# Fitting an antibody to an Aha1-like domain

A tryptophan, offering its broad indole ring from a strand, is the most distinctive residue of this site. The target is an Activator of Hsp90 ATPase homologue 1/2-like C-terminal domain-containing protein from Actinomycetota, and the binder is an antibody Fv. All structures and binding effects here come from computation, not measurement.

Target sequence: MGEVPADEVVVTSVVALPVERAFSAFTDGIDRWWQRAPGRNRDAIVQFESDRLVAVSPVGSEVLATVSSWDPPRRLDLDWNGPHAKPGDSVVVEFDPEPRGTRVTIRHRRRGLAPEAVEAAVVGLWWGDLVSRLIDAHSSQSLRQEEKP

Starting design: VH: DVQLQESGPSLVKPSQTLSLTCSVTGDSFIFYSWSWIRKFPGNRLEYMGYVSAVGITYYNPSLKSRISITRDTSKNQYYLDLNSVTTEDTATYYCANRYLEYWGQGTLVTVSA VL: DIVLTQSPATLSVTPGNSVSLSCRASQSVGAKFHWYQQKSHESPRLLIKAIRRLESGIPSRFSGSGSGTDFTLSINSVETEDFGMYFCQQNSNNQYTFGGGTKLEIK

This is the structural model for those sequences.
Amino acid sequence: MGEVPADEVVVTSVVALPVERAFSAFTDGIDRWWQRAPGRNRDAIVQFESDRLVAVSPVGSEVLATVSSWDPPRRLDLDWNGPHAKPGDSVVVEFDPEPRGTRVTIRHRRRGLAPEAVEAAVVGLWWGDLVSRLIDAHSSQSLRQEEKP
Amino acid sequence: DVQLQESGPSLVKPSQTLSLTCSVTGDSFIFYSWSWIRKFPGNRLEYMGYVSAVGITYYNPSLKSRISITRDTSKNQYYLDLNSVTTEDTATYYCANRYLEYWGQGTLVTVSA
Amino acid sequence: DIVLTQSPATLSVTPGNSVSLSCRASQSVGAKFHWYQQKSHESPRLLIKAIRRLESGIPSRFSGSGSGTDFTLSINSVETEDFGMYFCQQNSNNQYTFGGGTKLEIK
């Protein structure tokens, strides 16, 4: 609780990768772990392209975010237009080295978002599920791997 | 708008290292993940590899340990080193962004004794 | 390795006629399948991304179709500026490969 601003939702988890590889897994590797809902366009390609996070499929394309700050390997800031976005939302992703790997912290910011609101819980659950997919895709127990990014 | 230009020698002797530079200019907010591709005589294209914004590389397994792709972000330059070349490495070499949307003009490198 | 096989190797066409170029993948590539054009003395140019998404500035006479392992590039009413090489490309599983190309030439 301590240092969390009243108008942001914070999700934190540890991925078993050094910081450069965690940043690359989040950016270069995002297509591998991005959540795709059943019955939707499961063929979407999700990638950071130029200054944007985009989803491209045979049926359409969508800008999920615009990169407002780029500081590899430690931080990126996004103007958020993806799931559960409202006008003016921003997302900060921080990557902090620690003995077990890298602590990935996601801060979804929205002015006036009370921590007890149902909407804050929805945002937190969505990011929590998404980050768990990043963690699972980069489990140290994987036996089969391609050339790492 | 992004512009790429390859530079380096046009003739390299067998067993030497082929070294090329890609100079990148432009006014857009670019992630600086860049690829090298080559086109052999007979129009066959081969993806060689890329280097990411954090210096992580991917190399085509067919090039094994002969290839090195590096960068100097202070100069906006990206480098290809291909060791122990043979005449079969004669090709036009291109740099491009990681997703192959922006390509340089290409530079022909001939490997000949 | 995922192999992309393009056919035919050469396609001769009179301007104004329509053509289709084929590319077959040795295994499924999903939507990670793209088409490039390369004219004489030029670099490759991305025409179509994700099977059928035309890139900005590409004329609407170009279209892509297919799924899984079988893909087609169609050019409705070929213009003289369309002659050149056409390559398919896939990047499934972070593996980048190209087809051998189809040369489109004047009949």
């Amino acid at each position: 609780m301590g240092e969390v601003p009243a108008d942001e939702v914070v999700v934190t988890s540890v991925v078993a990768l050094p910081v450069e590889r965690a940043f690359s897994a989040f950016t270069d590797g995002i297509d591998r772990w991005w959540q795709r809902a059943p019955g939707r366009n499961r063929d979407a390609i999700v990638q950071f392209e130029s200054d944007r996070l985009v989803a491209v499929s045979p049926v359409g394309s969508e800008v999920l975010a615009t990169v407002s700050s780029w500081d590899p390997p430690r931080r990126l800031d996004l103007d958020w237009n993806g799931p559960h976005a409202k006008p003016g939302d921003s997302v900060v992703v921080e990557f902090d080295p620690e003995p077990r790997g890298t602590r990935v912290t996601i801060r979804h910011r929205r002015r006036g978002l009370a921590p007890e609101a149902v909407e804050a819980a929805v945002v937190g659950l969505w990011w929590g599920d998404l980050v768990s997919r990043l963690i699972d895709a980069h489990s140290s127990q994987s036996l089969r791997q391609e050339e790492k990014p | 708008d992004v512009q790429l230009q390859e530079s380096g020698p046009s003739l390299v002797k067998p067993s030497q290292t082929l070294s090329l530079t890609c100079s990148v200019t432009g006014d857009s907010f670019i992630f600086y993940s860049w690829s090298w591709i080559r086109k052999f005589p007979g129009n066959r294209l081969e993806y060689m590899g890329y280097v990411s914004a954090v210096g992580i590389t991917y190399y085509n397994p067919s090039l094994k340990s002969r290839i090195s792709i590096t960068r100097d972000t202070s100069k906006n330059q990206y480098y290809l080193d291909l060791n122990s070349v043979t005449t079969e490495d004669t090709a036009t070499y291109y740099c491009a962004n990681r997703y192959l949307e922006y390509w340089g003009q290409g530079t022909l490198v001939t490997v000949s004794a | 390795d995922i192999v992309l096989t393009q056919s035919p190797a050469t396609l001769s066409v009179t301007p104004g006629n329509s053509v289709s170029l084929s590319c077959r993948a040795s295994q499924s590539v999903g939507a990670k399948f793209h088409w490039y054009q390369q004219k004489s003395h030029e670099s490759p140019r991305l025409l179509i991304k994700a099977i059928r998404r035309l890139e900005s500035g590409i004329p609407s006479r170009f279209s892509g179709s297919g799924s899984g392992t079988d893909f087609t590039l169609s050019i409705n009413s070929v213009e003289t500026e369309d002659f050149g090489m056409y390559f398919c490309q896939q990047n499934s599983n972070n593996q980048y490969t190209f087809g051998g190309g189809t040369k489109l030439e004047i009949k």

Binder residues are labelled heavy or light and numbered sequentially along each chain; unlabelled residues belong to the target. Each trial is compared with the parent, the best design so far.

## The light-chain loops and CDR-H1

Problem: What does light R52A do in CDR-L2?

Solution: It is predicted to strengthen binding, and this design becomes the parent. Alanine rests against Pro58 just as arginine did. The long charged side chain seems dispensable, though the contacts do not explain the gain.

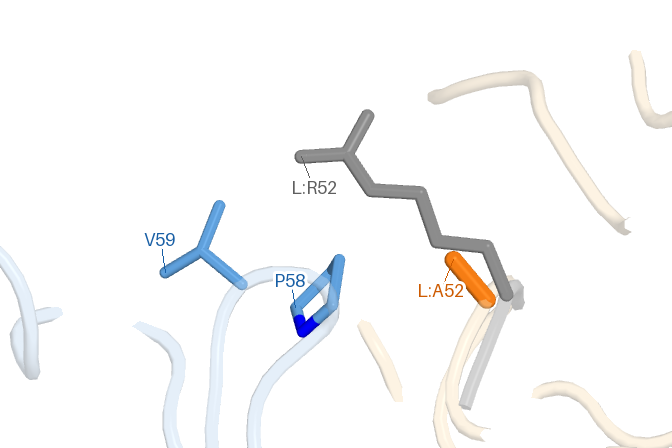
Light R52A beside Pro58 and Val59, with the old side chain gray, the new one orange and target residues blue. Only one of the repeated predictions is pictured each time, with dashes for its possible hydrogen bonds; the text counts only contacts that most of the models share.

Problem: How does light K32E + light I51N, spanning CDR-L1 and CDR-L2, fare?

Solution: Predicted affinity decreases sharply, so the parent stays. Light Lys32 formed a salt bridge with Asp31, where glutamate now sets acid against acid. Light Asn51 loses isoleucine's contact with Pro58, and the antibody shifts. Charge repulsion is a likely cause, but neither substitution is tested alone.

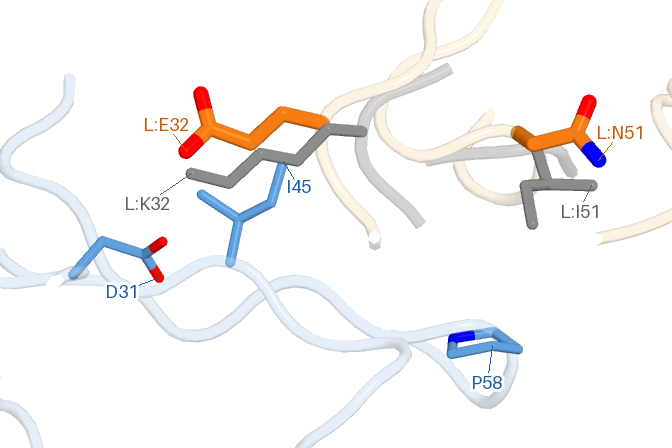
Light K32E + light I51N with Asp31, Ile45 and Pro58.

Problem: What follows from heavy F31Y + light R53L, in CDR-H1 and CDR-L2?

Solution: The design is expected to be a stronger binder and replaces the parent. Heavy Tyr31 keeps phenylalanine's contacts with Ser50, Asp51 and Trp70 and also reaches Val67. Light Leu53 touches only Gly60, whereas arginine spanned Val56 to Pro58 too. Better ring packing or shedding a charge could be responsible.

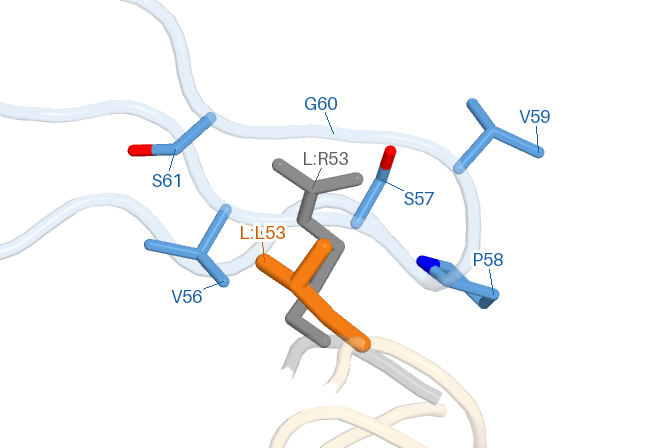
Light R53L beside the stretch from Val56 to Ser61.

## Around Gln47 and Ile45

Problem: Does heavy Y99H + light A31I, in CDR-H3 and CDR-L1, change anything?

Solution: The pair is predicted to be harmless, without gain, and is set aside. Histidine adds a hydrogen bond to Gln47, which tyrosine only leaned on. Light Ile31 keeps Ile45 and trades Asp43 for Ala44 and Pro58. CDR-L2 loses contacts with Val56 and Pro58, perhaps offsetting these additions.

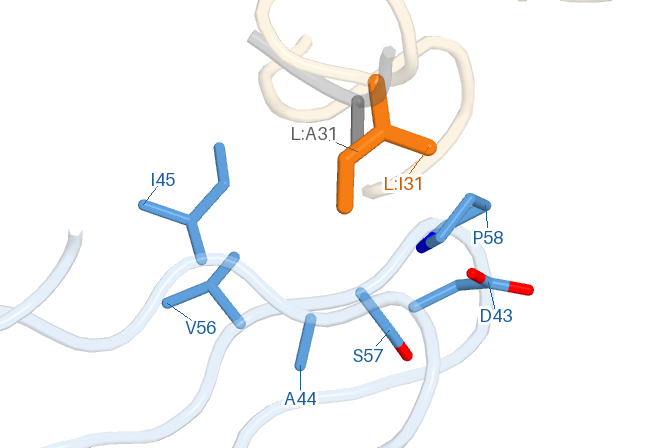
Light A31I near Asp43, Ala44, Ile45 and Pro58.

Problem: What about heavy I30K + heavy Y99H + light K32Y?

Solution: Predicted affinity increases, and all three are carried forward. Heavy Lys30, in CDR-H1, preserves the backbone hydrogen bond and packing with Trp70. Heavy His99 again bonds to Gln47. Light Tyr32 replaces the Asp31 salt bridge with a hydrogen bond and lies against both Asp31 and Ile45, plausibly suiting this partly polar, partly greasy patch. Individual contributions remain unresolved.

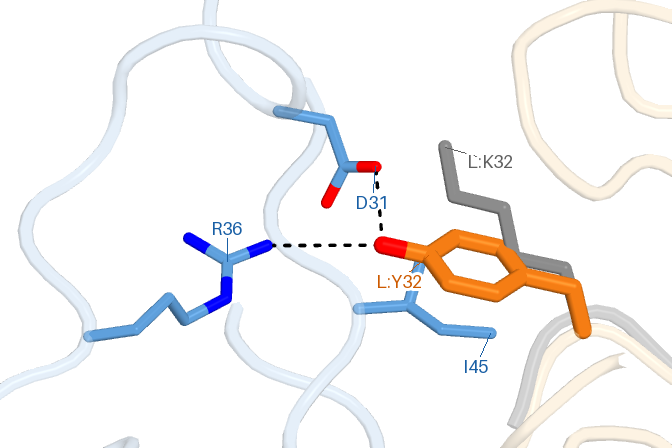
Light K32Y with Asp31, Arg36 and Ile45.

Problem: What is the effect of heavy A53V + light A50P, one in each second CDR?

Solution: Predicted binding is about level, and the parent remains. Valine settles against Phe23 and Trp70 and makes a backbone hydrogen bond with Asp28, where alanine only grazed the surface. Proline adds Ile45 and Pro58 to alanine's Val56 and Ser57 contacts. Extra contacts need not bring a gain.

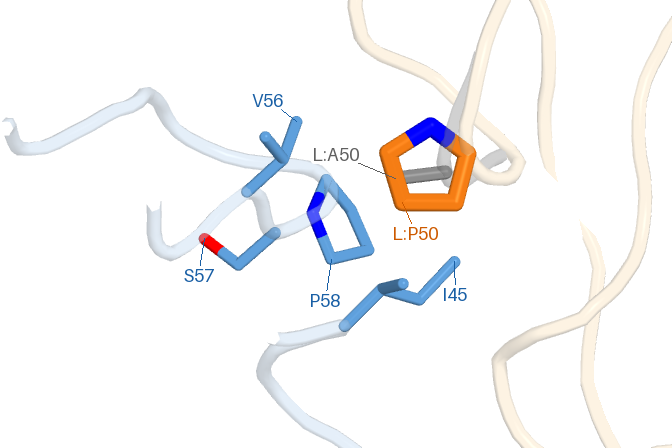
Light A50P with Ile45, Val56, Ser57 and Pro58.

Problem: How does light Y32G + light L53I compare?

Solution: This design is expected to be a much weaker binder and is dropped. Glycine abandons the Asp31 hydrogen bond and only brushes Ile45. Isoleucine reaches Ser57 and Pro58 as well as Gly60, and the binding orientation moves. Losing the tyrosine ring is the likelier cause, though it is not isolated.

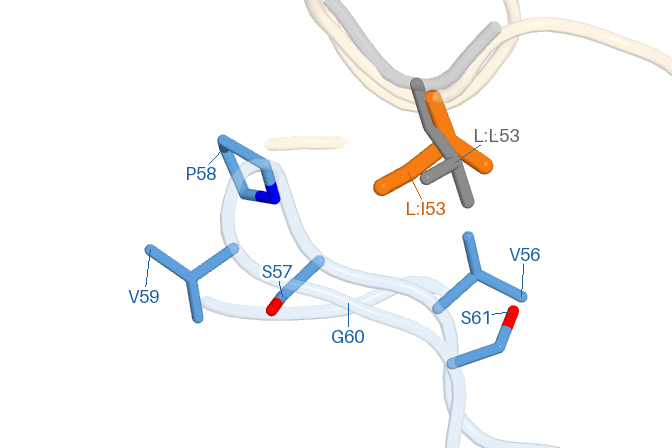
Light L53I beside Ser57, Pro58 and Gly60.

Problem: What happens with heavy Y59N + heavy H99S, in CDR-H2 and CDR-H3?

Solution: The pair is predicted to weaken binding and is not kept. Asparagine gives up tyrosine's packing on Glu146. Serine, probably too short, loses histidine's hydrogen bond and scarcely reaches Gln47. Either loss could matter.

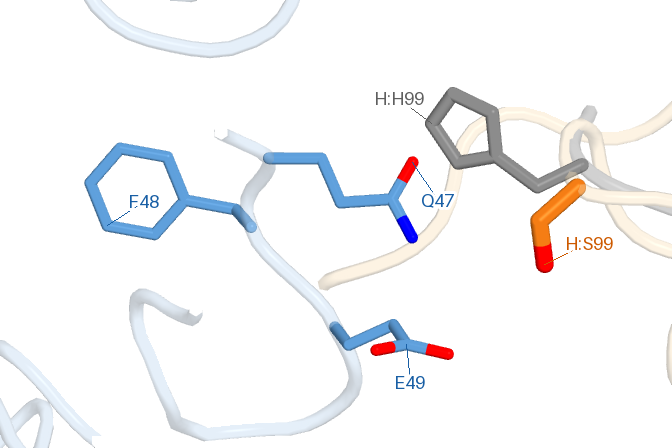
Heavy H99S with Gln47, Phe48 and Glu49.

## The faces around Trp70 and Asp28

Problem: What does heavy Y31L + heavy H99Y do?

Solution: It is predicted to be harmful, so the parent stands. Leucine retains Trp70 but loses Ser50, Asp51 and Val67, while heavy Tyr99 touches Gln47 without a hydrogen bond. Heavy Lys30 also stops packing against Trp70. A flat ring probably covers this surface better than leucine, although the two substitutions share the result.

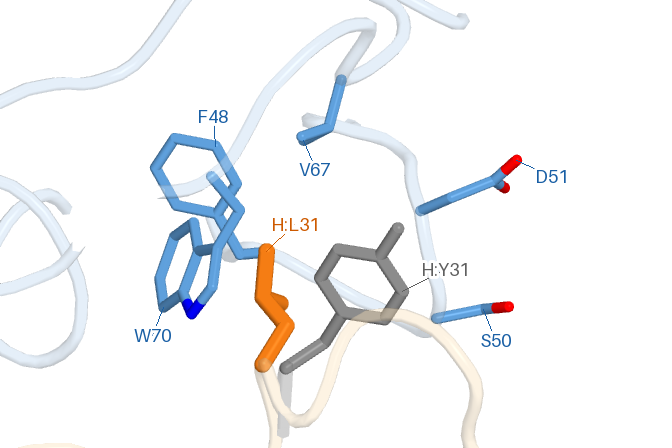
Heavy Y31L with Ser50, Asp51, Val67 and Trp70.

Problem: How does heavy Y32F + heavy S52G, in CDR-H1 and CDR-H2, turn out?

Solution: Predicted affinity hardly moves, and neither is adopted. Phenylalanine cannot make tyrosine's hydrogen bond to the Ser50 backbone, but it keeps touching Ser50 and adds Glu49. Heavy Ser52 only skimmed Ser24 and Asp28, so glycine sacrifices little.

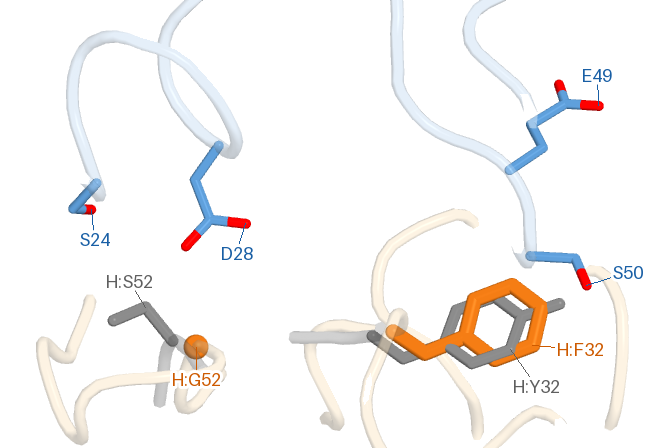
Heavy Y32F + heavy S52G with Ser24, Asp28, Glu49 and Ser50.

Problem: What comes of heavy Y50N + light A31Y + light Y32K?

Solution: The trio is predicted to be harmless but no improvement, leaving the parent in place. Heavy position 50, in CDR-H2, has no consistent contact either way. Light Tyr31 spreads over Asp43 to Ile45, Ser57 and Pro58, far beyond alanine's reach. Light Lys32 restores the Asp31 salt bridge, apparently a workable alternative to tyrosine here.

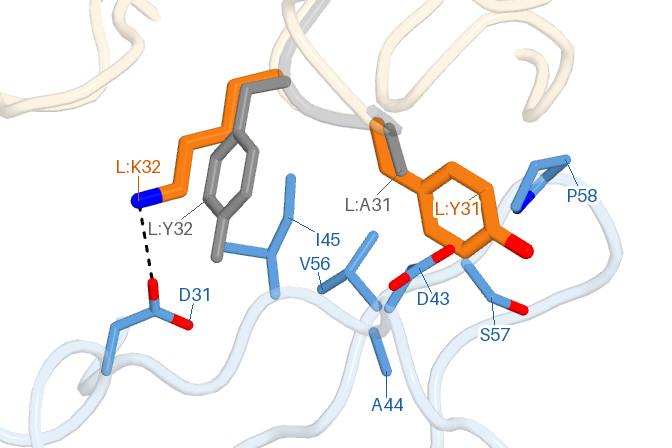
Light A31Y + light Y32K with Asp31, Asp43, Ile45 and Pro58.

Problem: What does heavy S52D + light A31I bring?

Solution: The pair is predicted to strengthen binding and gives a new parent. Heavy Asp52 hydrogen-bonds to Ser24, which serine only skimmed, and heavy Tyr50 now bonds to Asp28. These bonds may outweigh placing heavy Asp52 near the like-charged Asp28. Light Ile31 adds nonpolar packing on Ala44, Ile45 and Pro58, as it did in an earlier pair that brought no gain.

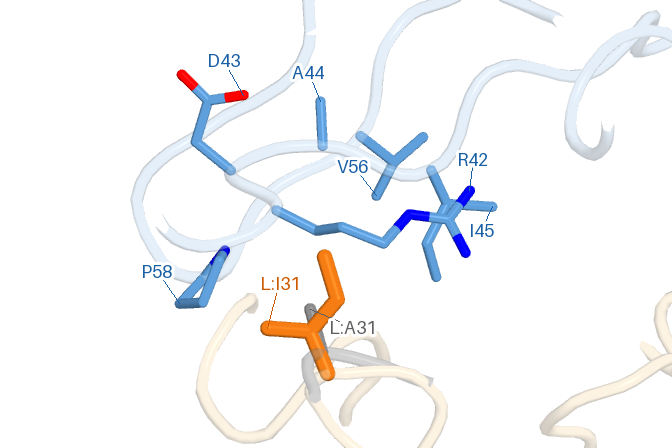
Light A31I with Ala44, Ile45 and Pro58.

Problem: How does heavy Y50H + light Q95H fare?

Solution: Predicted binding is essentially unchanged, and the parent is retained. Heavy His50 loses tyrosine's hydrogen bond to Asp28, while heavy Arg98 packs against that aspartate, possibly compensating. Light position 95, in CDR-L3, makes no lasting contact before or after.

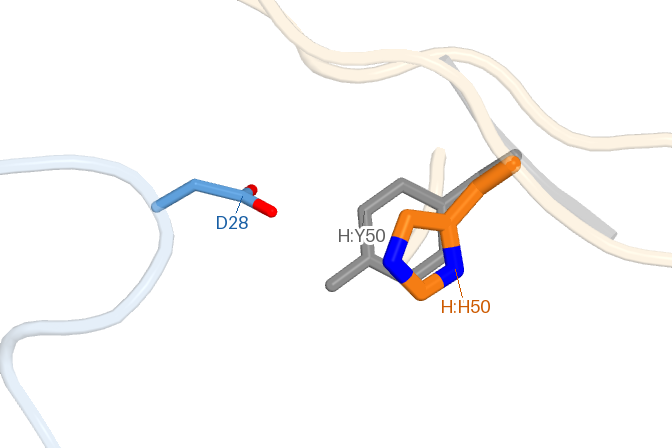
Heavy Y50H beside Asp28.

Problem: What results from heavy R98K + light I31V + light Y32R?

Solution: This design is expected to bind about as well and is not carried forward. In CDR-H3, lysine preserves arginine's salt bridge and backbone hydrogen bond with Asp28. Valine keeps isoleucine's contacts and adds Asp43. Light Arg32 loses tyrosine's hydrogen bond to Arg42 but forms a salt bridge with Asp31 and bonds to the Ala44 backbone. Each replacement seems to fill a similar role.

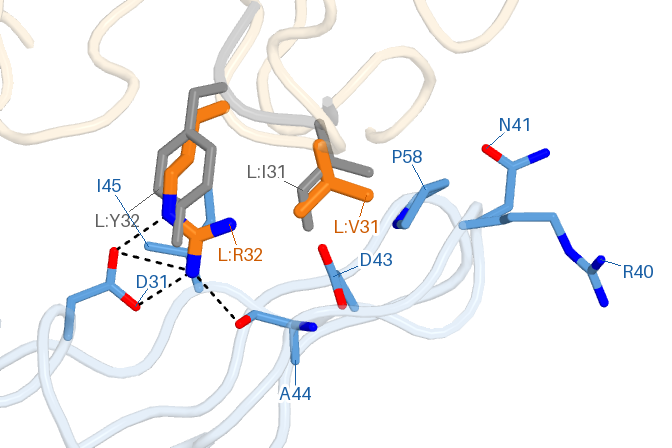
Light I31V + light Y32R with Asp31, Ala44, Ile45 and Pro58.

## The heavy-chain rim

Problem: What does heavy Y58N do in CDR-H2?

Solution: It is predicted to be harmless, with no benefit, so the parent stays. Tyrosine only brushed Gln145 in the target's tail, and asparagine makes no regular contact. There was probably little to lose.

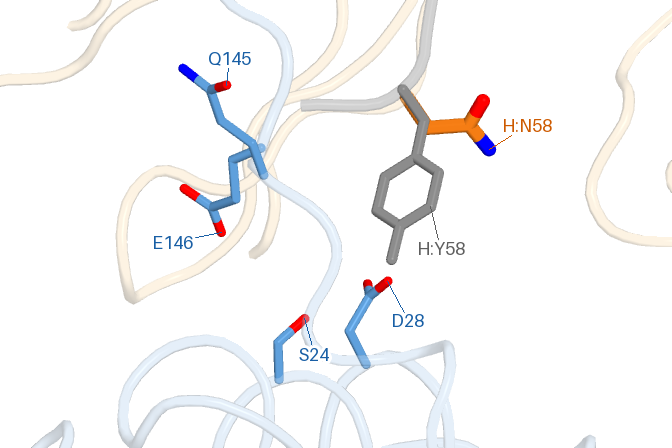
Heavy Y58N with Ser24, Asp28, Gln145 and Glu146.

Problem: And heavy S28D + heavy G55L, in CDR-H1 and CDR-H2?

Solution: Predicted affinity stays about the same, and the parent holds. Aspartate turns serine's faint contact with Ser50 into a hydrogen bond, while leucine loses glycine's slight touch on Pro149. A bond at the rim may gain little over bonding with water.

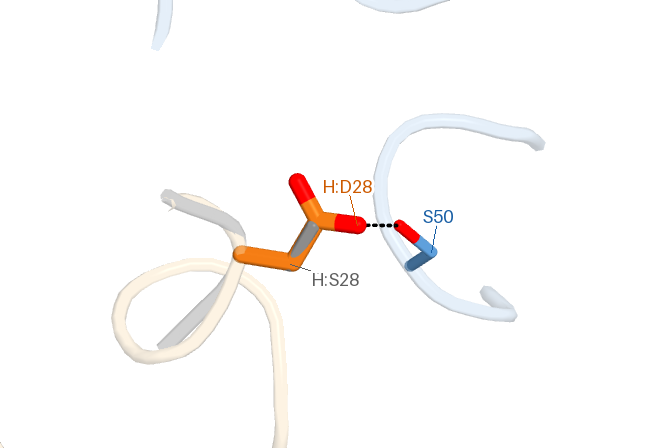
Heavy S28D beside Ser50.

## What the target wants

The best design comes from the heavy S52D + light A31I trial. It carries heavy I30K + F31Y + S52D + Y99H and light A31I + K32Y + R52A + R53L. It is expected to be a much stronger binder than the start, and its modelled interface is confident.

Final design: VH: DVQLQESGPSLVKPSQTLSLTCSVTGDSFKYYSWSWIRKFPGNRLEYMGYVDAVGITYYNPSLKSRISITRDTSKNQYYLDLNSVTTEDTATYYCANRHLEYWGQGTLVTVSA VL: DIVLTQSPATLSVTPGNSVSLSCRASQSVGIYFHWYQQKSHESPRLLIKAIALLESGIPSRFSGSGSGTDFTLSINSVETEDFGMYFCQQNSNNQYTFGGGTKLEIK

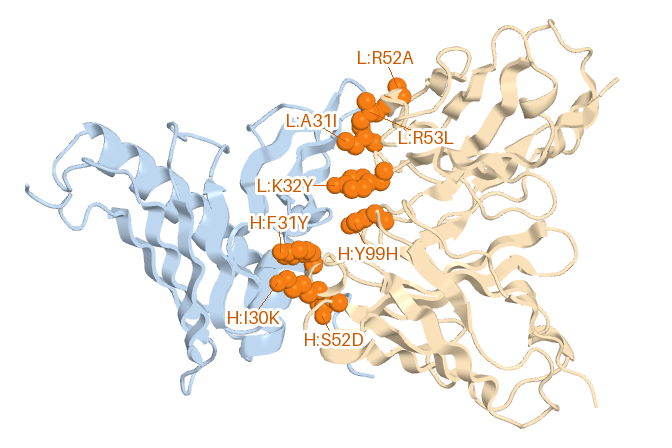
The whole final complex, with the target pale blue, the binder pale orange and side chains that differ from the start as orange spheres.

The predictions favor an aromatic ring at heavy 31, across Val67 and Trp70, and histidine at heavy 99, bonding to Gln47. Asp28 pairs with arginine or lysine at heavy 98, while aspartate at heavy 52 can bond to Ser24. Light 32 suits a long hydrogen-bond donor, whether tyrosine, lysine or arginine, that reaches Asp31 while covering Ile45. Near Pro58, alanine is favored over arginine at light 52, and nonpolar side chains fit at light 31 and 53.

The predictions argue against an acid or glycine at light 32, leucine at heavy 31 and serine at heavy 99, though each was tried only alongside another substitution. Extra contacts at the rim offer little expected benefit.